# Shaping a minibinder against a DUF4224 protein

The starting design is a 65-residue helical minibinder that rests its first and fourth helices on a DUF4224 domain-containing protein from the Brucella/Ochrobactrum group.

Target sequence: MNSAPQPALIDPRELTPTERKLLREVATYKFYRRRNGWAIPGQGSKVSLRSVDNLSRKHLISDRSECLRLTGVGQMVLAVMQERERAKTERKAAQ

Starting design: SRREEVQALYQAFFENGDGQESDARFKRVARRKAAILLKALEQSGQSEEDRELIALLRNLARQLA

Structure prediction before any mutation:
């Protein structure tokens, strides 16, 4: 990818393992804004503002509201990640 | 391209509010567009990319239900 966001699809392989993990977590849990990050209610776990900013700059999540959420591009990237995991498991099972 | 069409459907479905799903009319239009594209891909698509796009459209359809 060049220096500016593009309408082209972001490939999950361009993300770090930490970014991919965060994307899955945002899809699974509801993260609320806290003083120094984002956290799931009742769990105490937090995600740093730097991590959220990294995905936001890639247009994969939105941090504009009370809760983190996936953008449409983020939803598609997650779906690609999930499908590639499923296909990999299927190929191994067929061996 | 077909990949761009799939991306546009994902963007359209999820951009109508912060974490809120689109209203029923929009969901119905989006579901119809996705079904048409899915049928076209299933009839002609043989590549690994085509199979991936099919899976993405099926995933979107589940979320639109």
């Amino acid at each position: 990818m060049n220096s500016a966001p593009q309408p082209a699809l972001i490939d999950p392989r361009e993300l770090t393992p930490t970014e991919r993990k965060l994307l899955r977590e945002v899809a699974t849990y509801k993260f609320y804004r806290r003083r120094n990050g984002w956290a799931i209610p009742g769990q105490g776990s937090k995600v740093s503002l730097r991590s959220v900013d990294n995905l936001s700059r890639k247009h994969l999540i939105s941090d504009r509201s009370e809760c983190l959420r996936l953008t449409g591009v983020g939803q598609m990237v997650l779906a690609v990640m999930q499908e590639r995991e499923r296909a990999k498991t299927e190929r191994k099972a067929a061996q | 391209s077909r990949r761009e069409e799939v991306q546009a459907l994902y963007q359209a479905f999820f951009e109508n509010g912060d974490g809120q799903e689109s209203d029923a009319r929009f969901k119905r239009v989006a579901r119809r567009k996705a079904a048409i594209l899915l049928k076209a891909l299933e009839q002609s698509g043989q590549s690994e990319e085509d199979r991936e796009l099919i899976a993405l459209l099926r995933n979107l359809a589940r979320q639109l239900a």

On the binder's first helix, Val6, Gln7, Tyr10, Gln11 and Phe14 cover the target helix around Gly72 to Met76, while Arg3 and Gln7 reach a target loop at Leu9. On the fourth, Glu52, Ala55 and Leu56 meet the target between Met76 and Arg84. Binder Asp18 pairs with target Arg69.

All structures and binding changes here are computed predictions, not observations. Each variant changes the binder and is compared with the parent, the best design so far.

## 1. What follows from tyrosine 10 to histidine and glutamine 11 to leucine?

Tyr10 lies against target Gln75 and Met76, and Gln11 against target Val73. Predicted binding is much weaker, with no reliable placement on the target. Histidine's smaller ring may cover Met76 poorly, though leucine could share the blame.

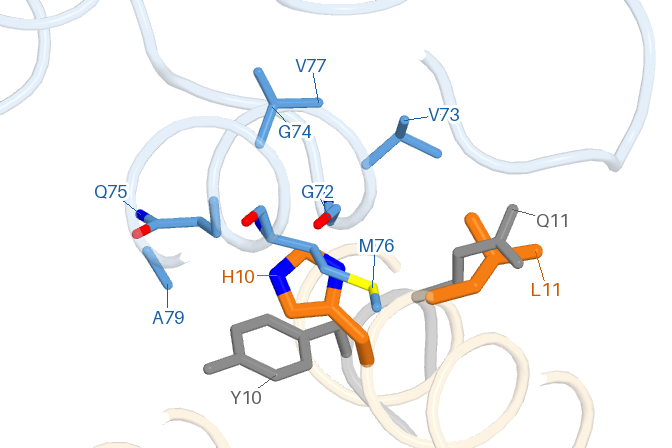
Histidine 10 and leucine 11 on the parent's pose near target Val73, Gln75 and Met76, with old side chains gray, new ones orange and target residues blue. Here and below, any dashes link polar atoms that lie close in one sampled model; the text follows the consensus of the predictions, so the two can differ.

## 2. What about arginine 3 to phenylalanine and glycine 19 to aspartate?

Arg3 rests on target Leu9, and Gly19, in helix 2, grazes target Arg69. Computed binding goes down sharply, and the pose becomes uncertain. A ring near leucine and an acid near arginine both look sensible, so the old contacts offer no explanation.

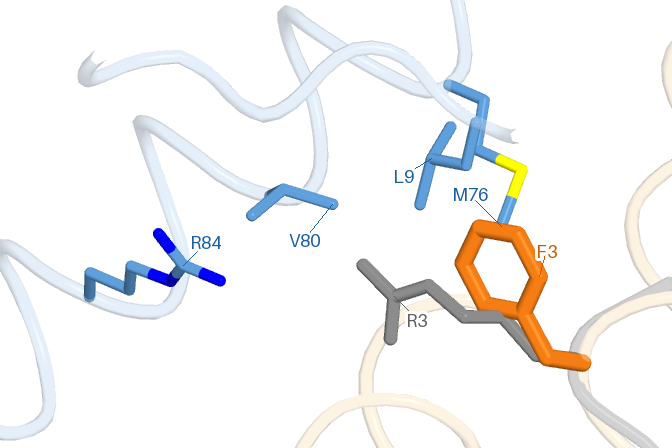
Phenylalanine 3 on the parent's pose near target Leu9 and Met76.

## 3. How do arginine 3 to methionine, phenylalanine 14 to asparagine and alanine 55 to threonine fare?

The original residues touch target Leu9, Gly72 and Gln75, and Glu83, respectively. The combination is predicted to be very damaging, leaving no dependable pose. Glycine exposes a flat patch of backbone, which probably suits a ring better than a small amide.

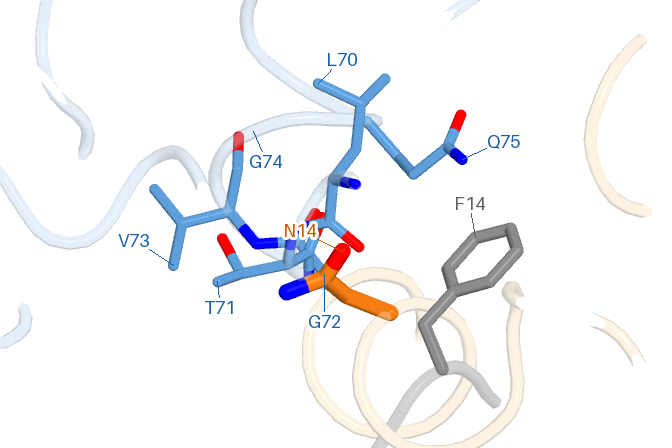
Asparagine 14 on the parent's pose near target Gly72 and Gln75.

## 4. What comes of valine 6 to leucine, phenylalanine 14 to serine and glutamine 63 to aspartate?

Val6 contacts target Met76, Phe14 covers target Gly72 and Gln75, and Gln63 just reaches that glutamine. Predicted binding is greatly reduced, and no convincing pose emerges. Losing the ring is again a plausible cause, though not an isolated one.

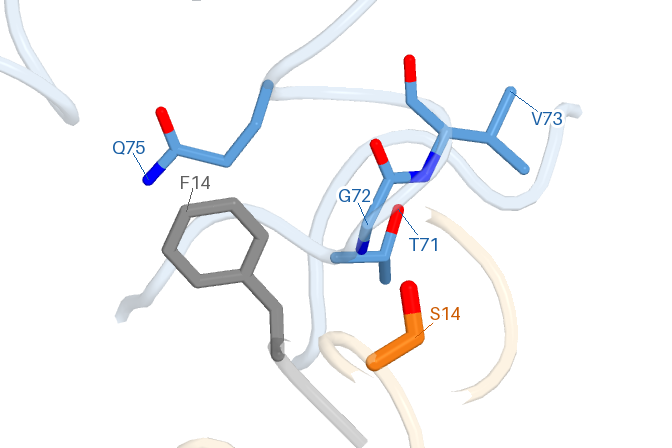
Serine 14 on the parent's pose near target Gly72 and Gln75.

## 5. What happens with arginine 3 to isoleucine, aspartate 18 to tryptophan and glutamate 52 to leucine?

Arg3 touches target Leu9, while Asp18 and Glu52 form salt bridges with target Arg69 and Arg84. Predicted binding is weaker. Ile3 keeps the Leu9 contact, Trp18 lies against target Arg64 and Arg69, and Leu52 meets target Val80 and Glu83. The added packing apparently fails to repay the lost charge pairing.

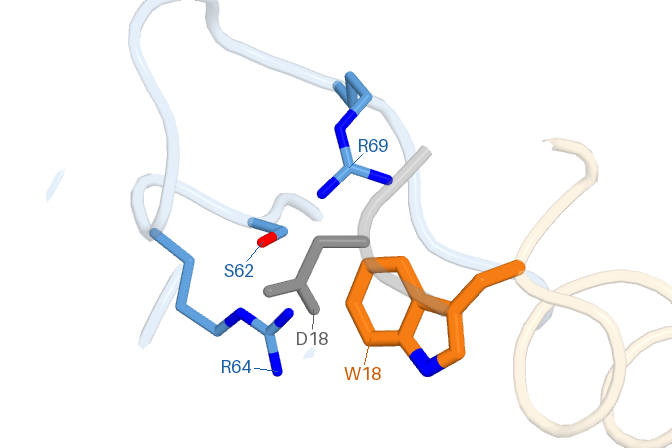
Tryptophan 18 near target Arg64 and Arg69, with the parent overlaid.

## 6. What do arginine 3 to glutamate and valine 6 to methionine do?

Arg3 sits on target Leu9 and Val6 on target Met76. Computed binding goes down steeply, with no trustworthy pose. The charge reversal may unsettle a helix already carrying Glu4 and Glu5, or methionine may crowd Met76.

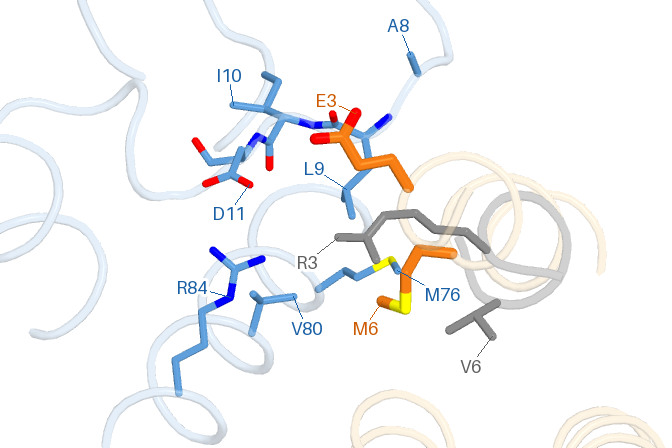
Glutamate 3 and methionine 6 on the parent's pose near target Leu9 and Met76.

## 7. And arginine 3 to glutamine with phenylalanine 14 to leucine?

Arg3 borders target Leu9, and Phe14 spans target Gly72 and Gln75. Predicted binding is far weaker, and the binder's position is unresolved. Leucine is hydrophobic but not flat, so shape may matter at 14, although position 3 changes too.

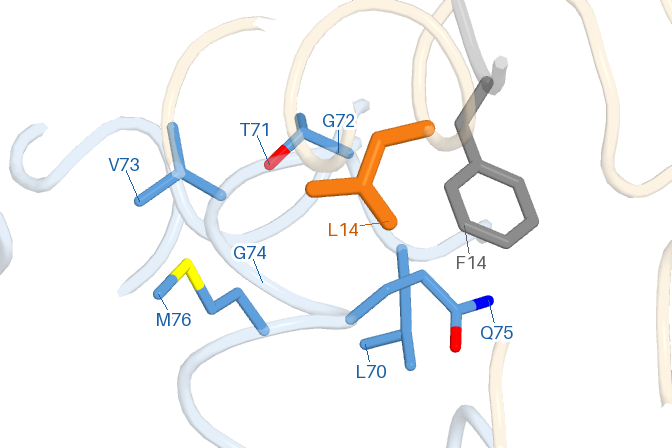
Leucine 14 on the parent's pose near target Gly72 and Gln75.

## 8. What results from arginine 3 to methionine, glutamine 7 to tryptophan and phenylalanine 14 to asparagine?

Arg3 and Phe14 hold the contacts just described. Gln7 hydrogen-bonds to the backbone of target Pro7 and touches target Leu9 and Met76. The set is predicted to be highly damaging, with no credible pose. Tryptophan may be too bulky, but its companions already fare badly in variant 3.

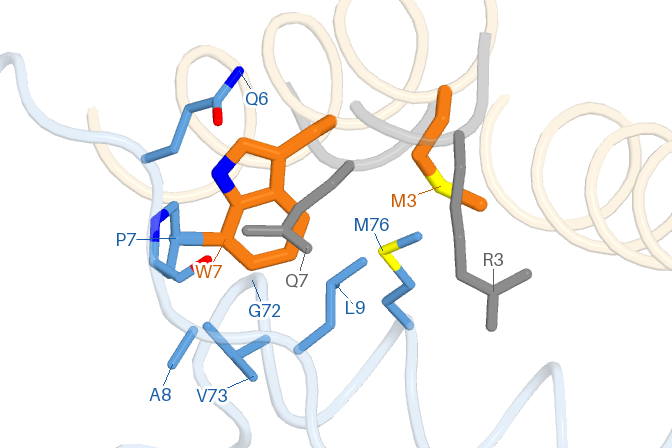
Tryptophan 7 and methionine 3 near target Pro7, Leu9 and Met76.

## 9. How about glutamine 7 to isoleucine, glutamate 48 to glutamine and glutamine 63 to asparagine?

Gln7 bonds to target Pro7, Glu48 has no lasting target contact, and Gln63 brushes target Gln75. Predicted binding is severely reduced, and placement is unreliable. Isoleucine's side chain cannot hydrogen-bond and asparagine has less reach, either of which could contribute.

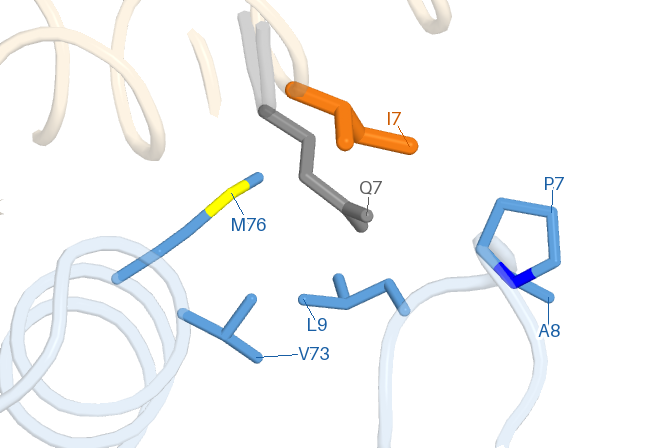
Isoleucine 7 on the parent's pose near target Pro7, Leu9 and Met76.

## 10. What follows from alanine 8 to serine, glutamate 15 to aspartate and glycine 45 to proline?

None of the original residues touches the target steadily. Predicted binding is improved, and this variant becomes the parent. Asp15 hydrogen-bonds to the backbone of target Gly72, Ser8 grazes target Gln6, and binder Gln7 gains contact with target Val73. The shorter acid may suit the exposed backbone where the target helix begins, while Pro45, away from the target, may stiffen its loop. Their shares cannot be separated.

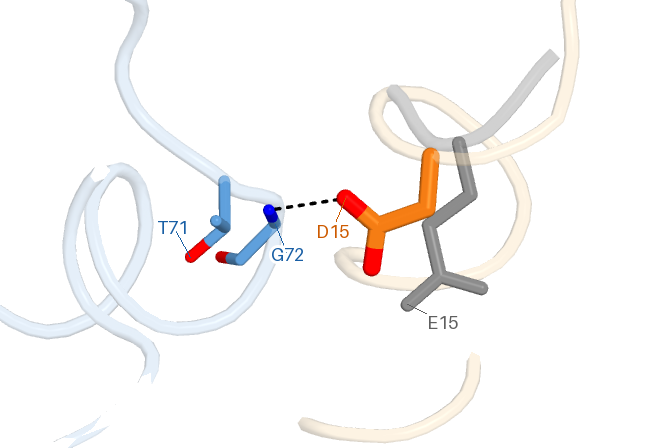
Aspartate 15 near target Thr71 and Gly72.

## 11. What do phenylalanine 14 to tyrosine and glutamate 52 to tyrosine do?

Phe14 covers target Gly72 and Gln75, while Glu52 touches target Val80 and pairs with Arg84. Computed binding goes down a long way. The binder shifts, with Tyr52 meeting target Leu9, Ile10 and Val80 and hydrogen-bonding to Ile10's backbone. Tyr14 keeps only Gln75, binder Tyr10 also leaves Gly72, and Val6 leaves target Met76. The new contacts seem a poor trade for these and the salt bridge.

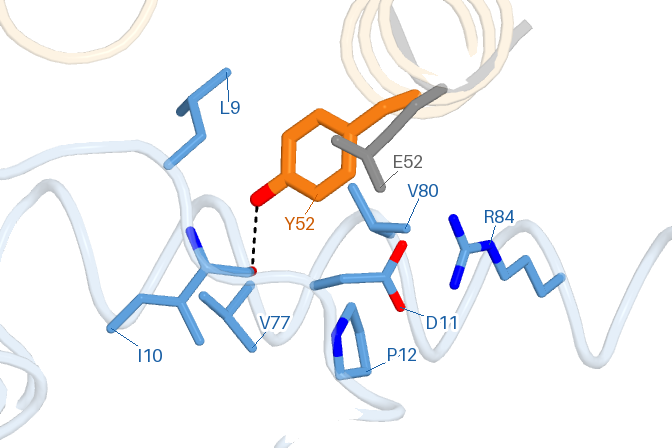
Tyrosine 52 near target Leu9, Ile10 and Val80, with the parent overlaid.

## 12. What about glutamate 52 to aspartate and asparagine 59 to methionine?

Glu52 pairs with target Arg84, and Asn59 skims target Ala79. Predicted binding is much weaker, without a settled pose. Aspartate keeps the charge but may fall short of Arg84, and methionine could crowd the alanine.

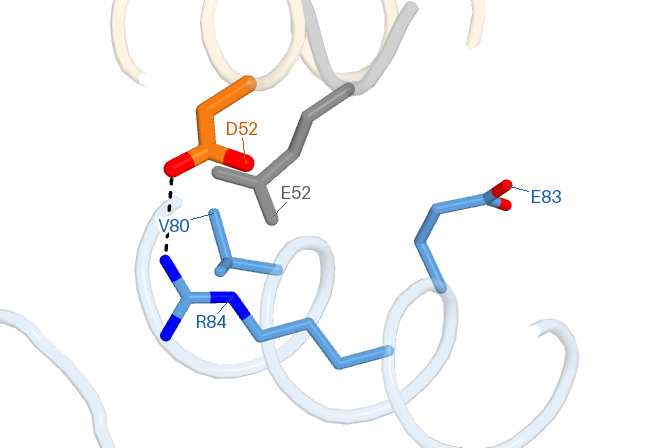
Aspartate 52 near target Val80, Glu83 and Arg84.

## 13. How do valine 6 to isoleucine and glutamine 20 to alanine fare?

Val6 rests on target Met76, while Gln20 makes no steady target contact. The pair is predicted to be advantageous and is carried forward. Ile6 only grazes Met76, and Ala20 stays clear. Binder Asn59 now packs against target Ala79, and Gln63 hydrogen-bonds to target Gln75. Meanwhile binder Arg3, Gln7 and Leu56 loosen from target Leu9, Val73 and Ala79, respectively. The gain may reflect a subtle reseating of the helices.

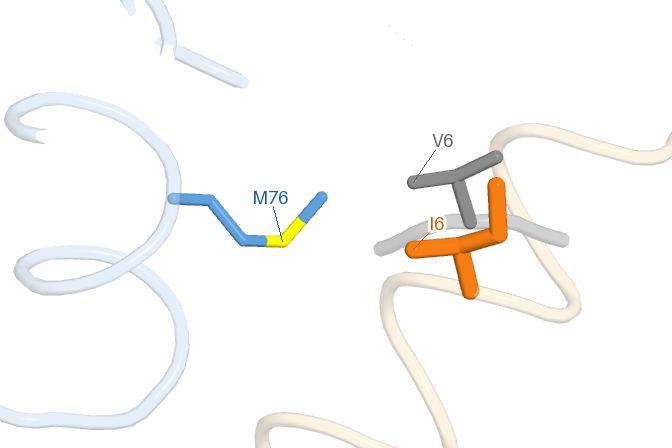
Isoleucine 6 near target Met76.

## 14. What comes of phenylalanine 14 to isoleucine and glutamate 52 to lysine?

Phe14 lies over target Gly72 and Gln75, and Glu52 pairs with target Arg84. Predicted binding is drastically reduced, and no firm pose remains. Lysine probably repels the arginine, while isoleucine lacks the ring's flat face.

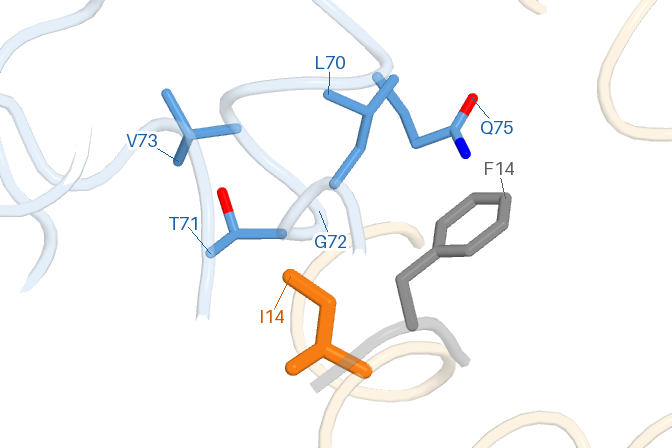
Isoleucine 14 on the parent's pose near target Gly72 and Gln75.

## 15. What happens with tyrosine 10 to methionine, glutamate 21 to glycine and glutamate 52 to aspartate?

Tyr10 spans target Gly72, Gln75 and Met76, Glu21 has no stable target contact, and Glu52 bridges to target Arg84. Computed binding goes down heavily. The binder sits differently: Met10 keeps only Met76, Gly21 remains clear, and Asp52 grazes the target around Pro7 and Gly72. Losing both ring and salt bridge plausibly frees it to move.

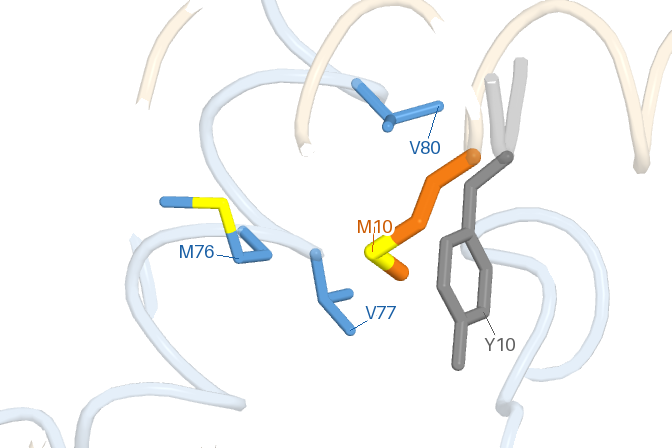
Methionine 10 near target Met76 and Val80, with the parent overlaid.

## 16. And glutamate 4 to tyrosine, tyrosine 10 to phenylalanine and aspartate 15 to leucine?

Glu4 brushes target Gln6, Tyr10 covers target Gly72, Gln75 and Met76, and Asp15 bonds to Gly72. Predicted binding is far weaker, with the pose in doubt. Leucine cannot make aspartate's hydrogen bond, a likely cost, though Tyr10's hydroxyl may also matter.

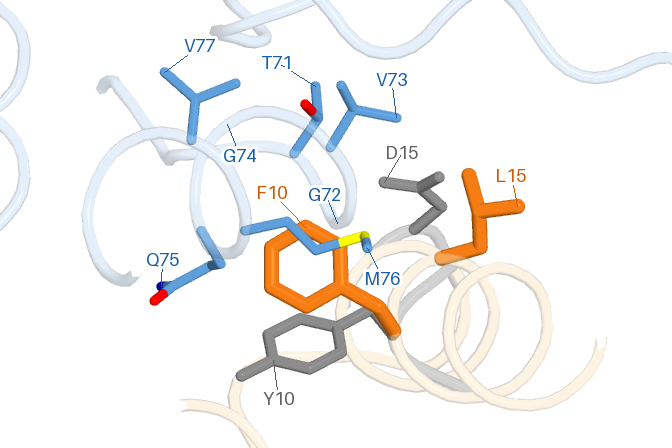
Phenylalanine 10 and leucine 15 on the parent's pose near target Gly72 and Gln75.

## 17. What results from aspartate 18 to glycine and glutamate 52 to aspartate?

Asp18 now only skims target Arg69, while Glu52 pairs with target Arg84. These changes are predicted to be very damaging. In a different pose, Gly18 has no steady contact and Asp52 hydrogen-bonds to the backbone of target Gly72, far from Arg84. Every variant with Asp52 fares badly, suggesting that glutamate's length matters.

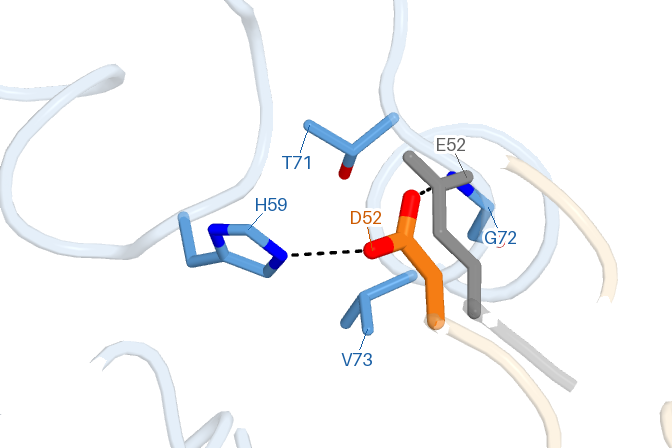
Aspartate 52 near target Thr71 and Gly72, with the parent overlaid.

## 18. How about phenylalanine 14 to tyrosine, glutamate 21 to aspartate and glutamate 52 to lysine?

Phe14 meets target Gly72 and Gln75, Glu21 stays off the target, and Glu52 engages target Arg84. Predicted binding is greatly reduced, and the binder cannot be placed reliably. Repulsion between lysine and arginine is again likely, obscuring tyrosine's own effect.

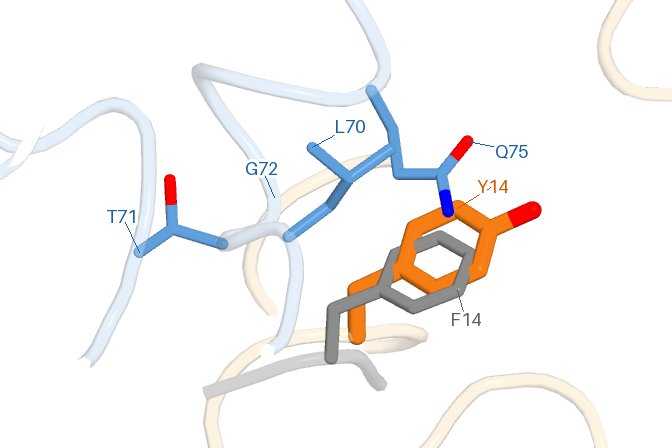
Tyrosine 14 near target Gly72 and Gln75.

## 19. What do arginine 3 to methionine and alanine 40 to methionine do?

Arg3 lightly touches target Leu9 and Met76, and Ala40, in helix 3, has no steady target contact. Computed binding goes down sharply. The binder adopts another pose, with Met3 against Met76 and Met40 off the target. The contacts leave the cause unclear, though the larger residue at 40 could disturb the binder's own packing.

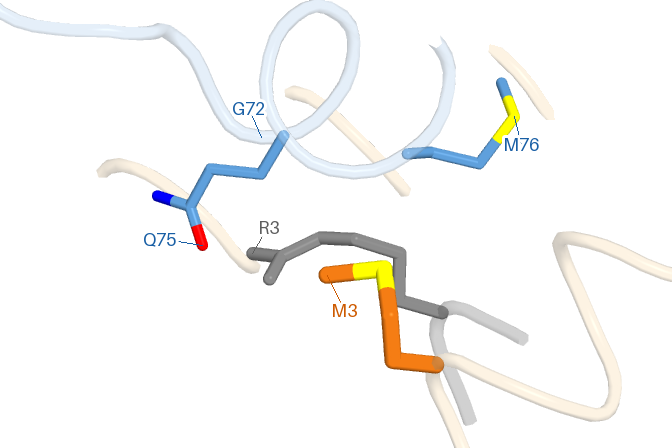
Methionine 3 near target Gln75 and Met76, with the parent overlaid.

## Which design comes out best?

Variant 13 does, carrying Ile6, Ser8, Asp15, Ala20 and Pro45. Its modelled interface is confident, and predicted binding is much stronger than at the start.

Final design: SRREEIQSLYQAFFDNGDGAESDARFKRVARRKAAILLKALEQSPQSEEDRELIALLRNLARQLA

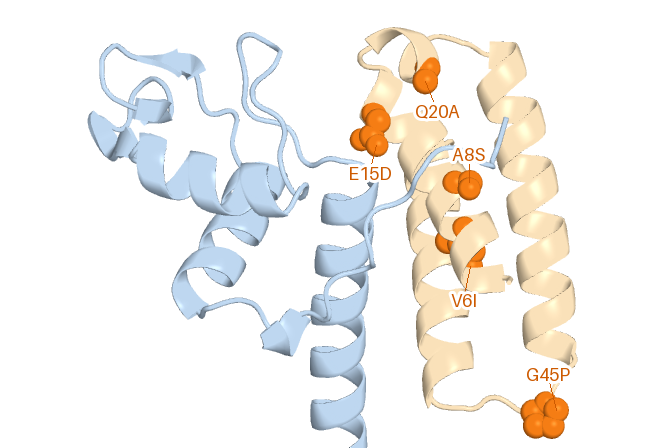
The final complex, with the target pale blue, the binder pale orange and side chains that differ from the start as orange spheres.

## What does this target want from a binder?

The predictions favor covering target Gly72, Gln75 and Met76 with the rings of Tyr10 and Phe14, supported by Gln7 on target Met76 and Gln11 on target Val73. A short acid at binder position 15 suits the Gly72 backbone.

On the fourth helix, they favor Glu52's long acidic side chain for target Arg84, hydrophobic Leu56 on target Met76 and Val80, and small Ala55 beside target Glu83. The amides of Asn59 and Gln63 meet target Ala79 and Gln75.

They disfavor replacing either ring and shortening, neutralizing or reversing the acid at 52. Variants that replace Arg3 also fare worse, although its contacts hardly explain why. Since changes always come in groups, each single-position preference remains an inference.